Student: The target is a bacterial anti-sigma factor antagonist: MEILKTEEHGVIILSPDGRLDSNSAPILEQEIGLIDSDDKGHHLLLDFSRVEYISSAGLRVVLKTVKERQTASKAFAVSNMQDHVREVFEISGFDSYVTIHHDTLKAIESFKV

The starting design is a 74-residue minibinder: MSKKKVTLKVPLLVRPKGSSKPVPIEIEVTFDSDVEDIELRLLVLEKIEEQGYRPQDLLSQLPEIIEILKKARQ

A model of the two together, with the target as the first chain:
Amino acid sequence: MEILKTEEHGVIILSPDGRLDSNSAPILEQEIGLIDSDDKGHHLLLDFSRVEYISSAGLRVVLKTVKERQTASKAFAVSNMQDHVREVFEISGFDSYVTIHHDTLKAIESFKV
Amino acid sequence: MSKKKVTLKVPLLVRPKGSSKPVPIEIEVTFDSDVEDIELRLLVLEKIEEQGYRPQDLLSQLPEIIEILKKARQ
């Protein structure tokens, strides 16, 4: 799994490519952990435009991230989900737990306070 | 109250990719009595994945499954 990392306006954007399953979810979890350990108050956006599949293991990383960033008062959202991935969020009820945007630029705008 | 683990067998319906009919399956779920609902939802999805199904194959409604599991933990 490749993960592109960029930064815009105090928001770190992680863009995973491929499947978020039990084999690859730890890779994303590690990247998020590195960002949190080097914390300068950045907000986090996961751009899922290239995520083709997500399993329960991938959802666990998202849930952990939601809880940890909420405790730290740092914003977190997911953007650009493909229809099949969004369906999994809806089935699991994760659409009530995490902020979701259809557009990455709009997500970045939402973090400005 | 002390925490305790609860184990239940739960019947579910799935529709595998390429199947025209629902398929009944049974999962076995073990959880702490104080588990959060969202964690329990993930555990259910994990158990169907262990049997070779995807989250989107699930036909049974997760909220109904969670209510069954919550009653058992009392």

Where do they meet?

Tutor: The binder's first helix lies across a hydrophobic target patch of Leu59, Leu63, Phe94 and Tyr97, flanked by positively charged Arg60 and Lys67. The binder loop after that helix reaches the target's Tyr53 and Val88. All structures and outcomes here are computed, and none is measured. Each round is compared with the baseline, the best design so far.

Student: Would ordering E36L, R41K, L45Y and E46L together give me a better binder?

Tutor: No, a predicted equivalent, so the baseline stays. The new leucines give up salt bridges to the target's Lys67 and Arg60. Binder Tyr45 meets target Leu59 and hydrogen-bonds to Ser92, while Lys41 bonds to the target backbone at Ile91 and Ser92. Gains and losses may cancel.

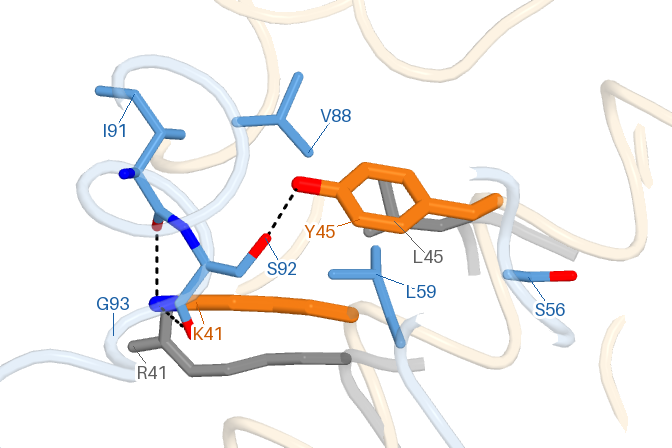
L45Y and R41K near target Leu59, Ile91 and Ser92, with old side chains gray, new ones orange and target residues blue. Dashes in these pictures mark polar contacts in a single prediction; a bond that most other predictions lack is treated as absent in the text.

Student: Does I38E with P55L cost us any binding?

Tutor: Yes, binding is predicted to drop. Binder Ile38 sits against the target's Leu63, Phe94 and Tyr97. Glutamate gains a salt bridge to Lys67 but loses Phe94, and charge probably suits that greasy patch poorly. In the binder loop, Leu55 touches target Ser55 where proline touched Val88.

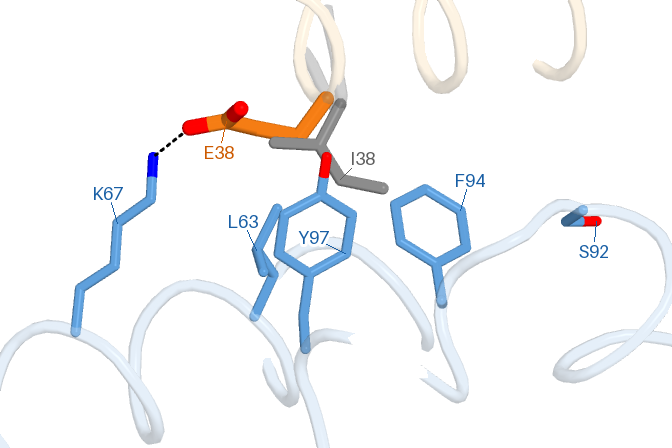
I38E beside target Leu63, Lys67, Phe94 and Tyr97.

Student: Relative to the baseline, would L42E with P55V raise or lower binding?

Tutor: Lower it sharply, by prediction. Binder Leu42 nestles among the target's Leu59, Arg60, Leu63 and Phe94. Glutamate keeps only Arg60, as a salt bridge, which seems poor payment for the hydrophobic contact. Binder Val55 also only grazes target Val88.

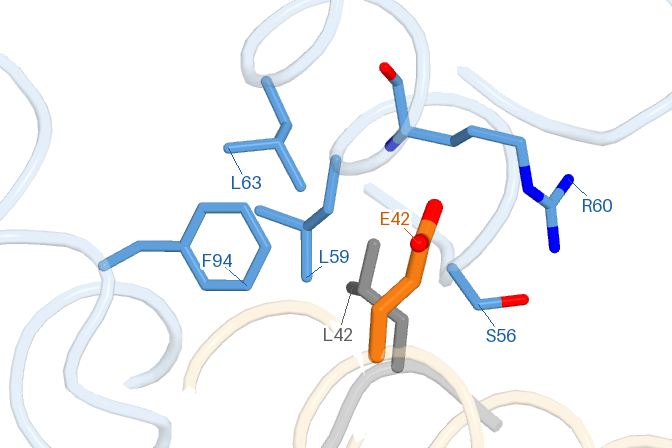
L42E among target Leu59, Arg60, Leu63 and Phe94.

Student: Is I38A with R41E predicted to strengthen or weaken binding?

Tutor: Predicted to weaken it. The short alanine no longer reaches target Phe94. Binder Glu41 trades arginine's hydrogen bond to the target's Ser92 backbone for one to Tyr97; a carboxylate cannot donate to a backbone carbonyl as arginine can. Either change could be responsible.

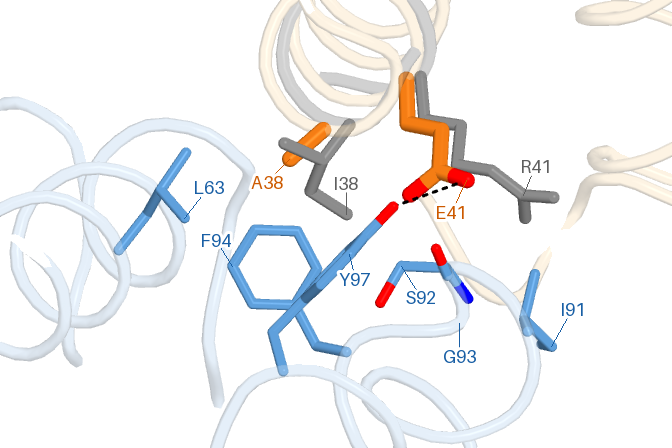
I38A and R41E near target Leu63, Ser92, Phe94 and Tyr97.

Student: Is L43W with Q56H bad news for binding?

Tutor: Yes, predicted binding suffers. Binder position 43 only brushes target Arg60 either way. In the loop, histidine improves on glutamine's faint contacts, meeting the target's His84, Glu87 and Val88 and bonding to the His84 backbone. The contacts don't explain the decline.

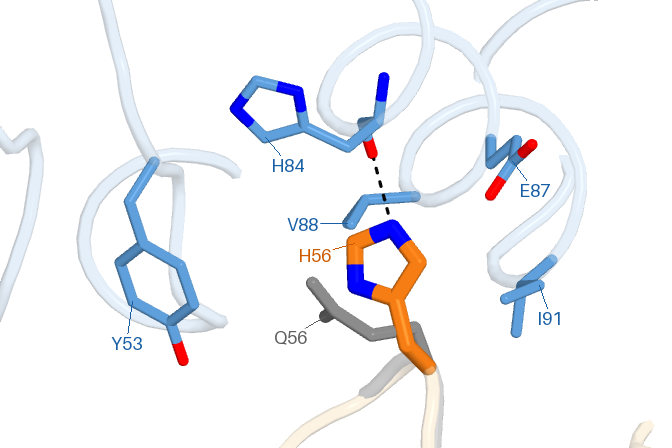
Q56H beside target His84, Glu87 and Val88.

Student: Would ordering E39Y with P55I give me a better binder?

Tutor: Yes, a better one by prediction, and it becomes the baseline. Binder Tyr39 keeps glutamate's contact with target Leu63 but surrenders salt bridges to Arg60 and Lys67. Ile55 meets target Ser55 in place of Val88, and binder Glu36 gains a hydrogen bond to target Tyr97. An aromatic ring may suit Leu63 better, though neither change is isolated.

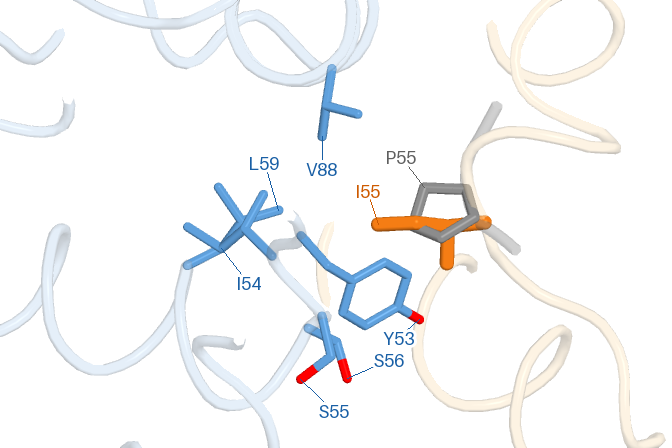
P55I near target Tyr53, Ser55 and Val88.

Student: Do I38W, E49H, Q56W and L59I cost us any binding?

Tutor: Yes, the predicted loss is large, and the binder has no reliable placement. In the baseline, binder Ile38 covers the hydrophobic patch, Glu49 hydrogen-bonds to target Ser56, Gln56 touches target Tyr53, and Leu59 meets target Glu87, Val88 and Ile91. The bulky tryptophans may not fit, but that is a guess.

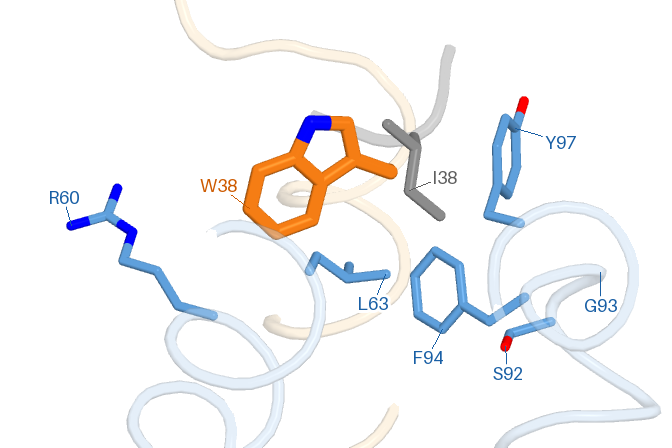
I38W with target Leu63, Phe94 and Tyr97.

Student: Would E36Y, L45Y, E46I and L59Y be expected to raise or lower binding?

Tutor: Lower it greatly, most likely. The salt bridges to the target's Lys67 and Arg60 go, and Tyr59 loses leucine's hold on target Glu87, Val88 and Ile91. Binder Tyr45 does reach target Leu59 and Ser92. The first round tolerated similar changes at 36, 45 and 46, so Tyr59 is a suspect, though the baseline differs.

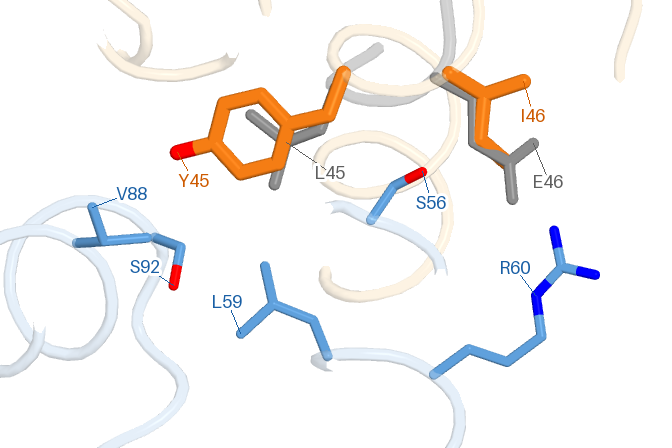
L45Y and E46I near target Leu59, Arg60 and Ser92.

Student: Is L45G with E46M predicted to strengthen or weaken binding?

Tutor: Predicted to weaken it. Binder Met46 exchanges the salt bridge to target Arg60 for a backbone hydrogen bond to Ser56. Leu45 has only light contacts to lose, but glycine tends to destabilize a helix, which may matter here.

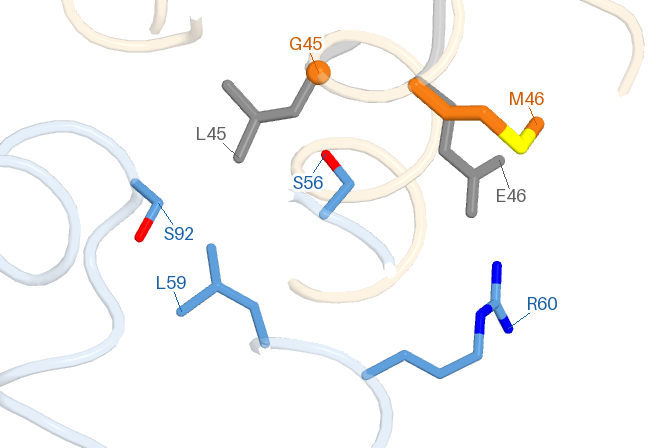
E46M and L45G near target Ser56, Leu59 and Arg60.

Student: Is Q56T with Q61P bad news for binding?

Tutor: No, good news: predicted binding rises, and both changes join the baseline. Binder Thr56 touches target Glu87 where glutamine touched Tyr53. Binder Ile55 gains target Val88 and Ile91, while binder Leu59 lets go of Glu87 and Val88. Position 61 has no lasting contact either way, so proline may help by stiffening the loop.

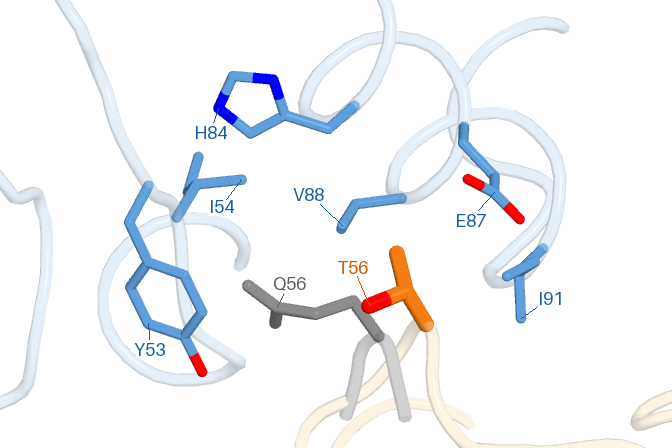
Q56T near target Tyr53, Glu87 and Val88.

Student: Would ordering E36R with L43E give me a better binder?

Tutor: No, an equivalent one by prediction, so the baseline stands. Binder Arg36 replaces a salt bridge with a like charge beside target Lys67, while Glu43 forms a bridge to Arg60 where leucine hardly reached. The two may offset each other.

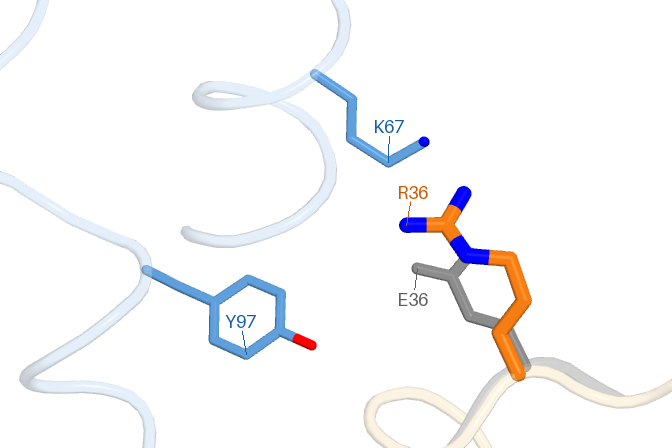
E36R beside target Lys67 and Tyr97.

Student: Do L45A, I48V, I66V and R73Q cost us any binding?

Tutor: No, they gain predicted binding, and all four are carried forward. Alanine gives up leucine's contact with target Ser92, and the other three positions have no stable target contact before or after. Binder Leu42 gains target Ser56, Thr56 gains Val88, and Leu62 makes a backbone hydrogen bond with Ile91. Smaller side chains may let the binder settle closer, with alanine preserving the helix better than glycine.

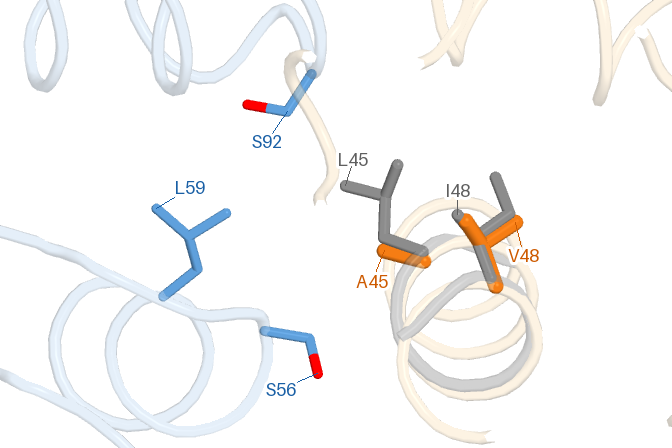
L45A and I48V near target Ser56, Leu59 and Ser92.

Student: Relative to the baseline, would E36L, I38A, E46D and I55R raise or lower binding?

Tutor: Lower it steeply, by prediction, with no dependable binding position. The changes disturb both salt bridges, to the target's Lys67 and Arg60, shrink binder Ile38, and put a charge where Ile55 meets target Val88 and Ile91. Their shares can't be separated.

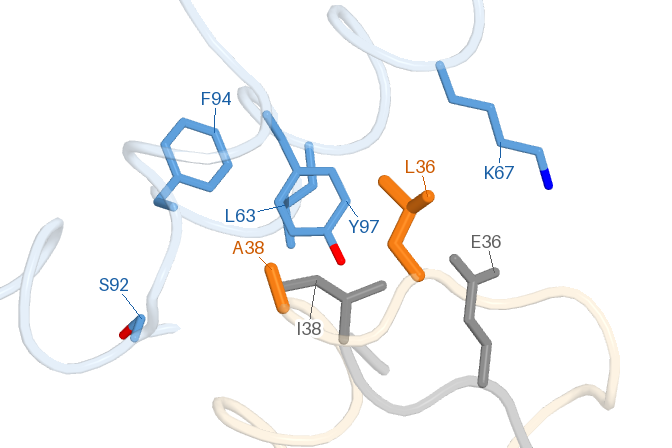
I38A and E36L near target Leu63, Lys67, Phe94 and Tyr97.

Student: Is E36S with R41W predicted to strengthen or weaken binding?

Tutor: Predicted to weaken it greatly. Serine loses the bridge to target Lys67, and tryptophan rests against target Ser92 without arginine's backbone hydrogen bond. Earlier rounds lost that bridge without a net decline, so I suspect position 41 more.

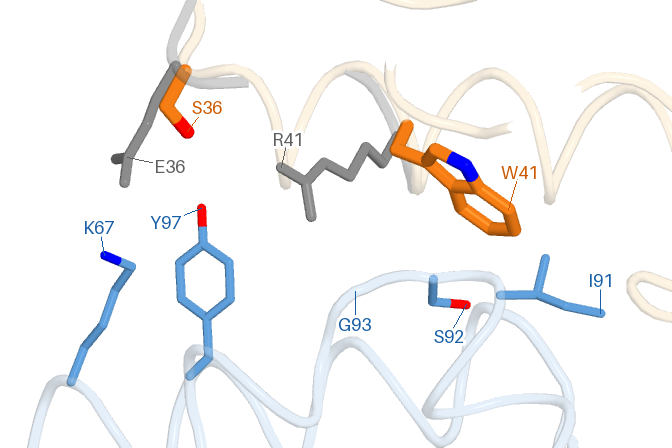
R41W and E36S near target Lys67, Ser92 and Tyr97.

Student: Is K5E with R54L bad news for binding?

Tutor: No, the prediction is neutral, and neither is kept. Binder position 5 lies on a strand without lasting target contact. Leu54 keeps arginine's contact with target Tyr53 and removes a like charge near Arg19, so that repulsion may be mild.

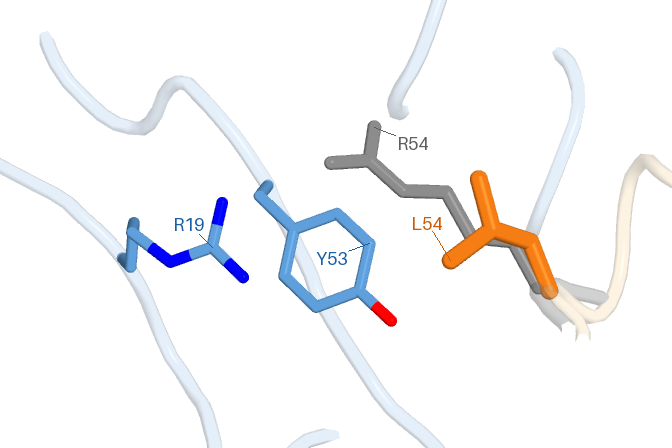
R54L beside target Arg19 and Tyr53.

Student: Would ordering L42S with E46N give me a better binder?

Tutor: No, a far worse one by prediction, with no trustworthy bound arrangement. Small, polar serine probably cannot replace leucine against the target's Leu59 and Phe94, and asparagine lacks glutamate's charge for pairing with Arg60.

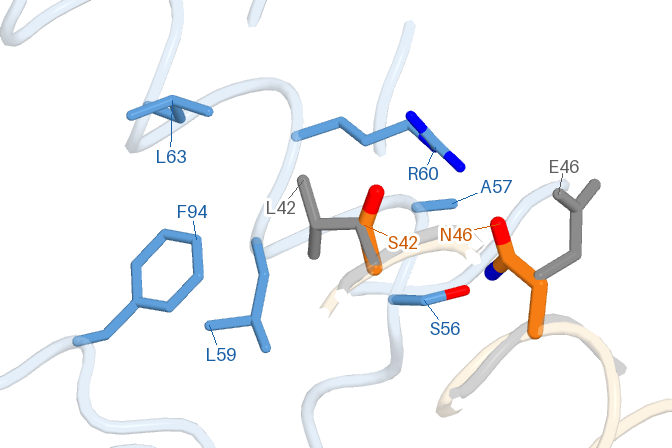
L42S and E46N, laid onto the earlier design's pose, near target Leu59, Arg60 and Phe94.

Student: Does T56I with P61N cost us any binding?

Tutor: No cost; predicted binding holds, and the baseline stays. Binder Ile56 keeps threonine's contact with target Glu87 but swaps Val88 and Ile91 for His84. Asn61 meets target Ile91, which proline only skims, perhaps compensating.

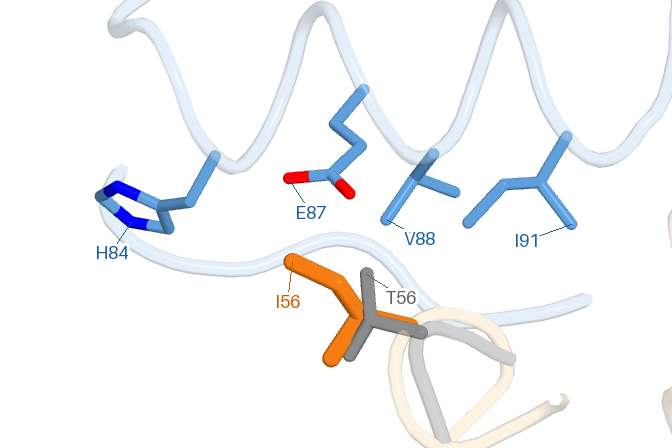
T56I among target His84, Glu87, Val88 and Ile91.

Student: Would I38L, L42F, E46A and S60T be expected to raise or lower binding?

Tutor: Lower it substantially, most likely. Binder Leu38 keeps isoleucine's partners, and Phe42 still meets the target's Leu59, Arg60 and Phe94. Ala46 loses the Arg60 salt bridge, and Thr60 loses a faint contact with target Ile91. Those losses hardly explain so large a fall; hydrophobic shape may matter too.

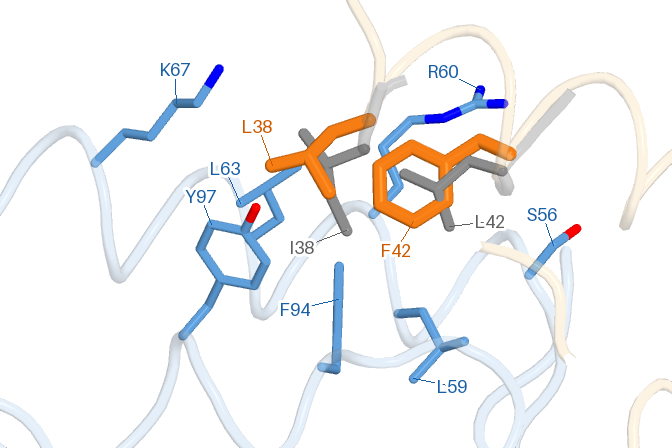
L42F and I38L among target Leu59, Arg60, Leu63 and Phe94.

Student: Which design comes out best overall?

Tutor: The one carrying E39Y, L45A, I48V, P55I, Q56T, Q61P, I66V and R73Q. It is predicted to be far better than the start, with a confidently modelled interface.

Its sequence is: MSKKKVTLKVPLLVRPKGSSKPVPIEIEVTFDSDVEDIYLRLLVAEKVEEQGYRITDLLSPLPEIVEILKKAQQ

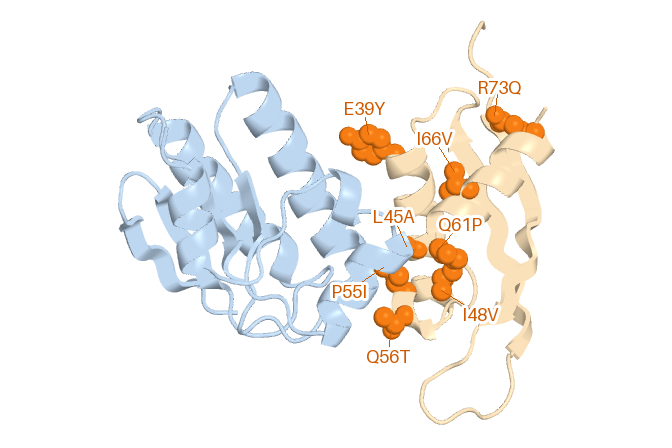
The whole final complex, with the target pale blue, the binder pale orange and side chains that differ from the start as orange spheres.

Student: So what does this target want from a binder?

Tutor: The predictions favor a helix presenting Ile38 and Leu42 to the target's Leu59, Leu63, Phe94 and Tyr97. Every variant altering either fares worse, though always alongside other changes. Nearby, they favor Tyr39 against target Leu63 and Lys67, a small helix-friendly residue at 45, and arginine or perhaps lysine at 41 to bond with the target's Ser92 backbone.

Binder Glu46 pairs with target Arg60 and looks worth keeping, although one variant loses it without net cost. Glu36, opposite Lys67, seems more negotiable. Glu49 hydrogen-bonds to target Ser56 and is little tested. In the binder loop, the predictions favor Ile55 and Thr56 against target Val88 and Ile91, with some latitude at 54, 56 and 61.

They argue against charged, tiny or bulky aromatic side chains at binder positions 38 and 42, glutamate or tryptophan at 41, and glycine within the contacting helix.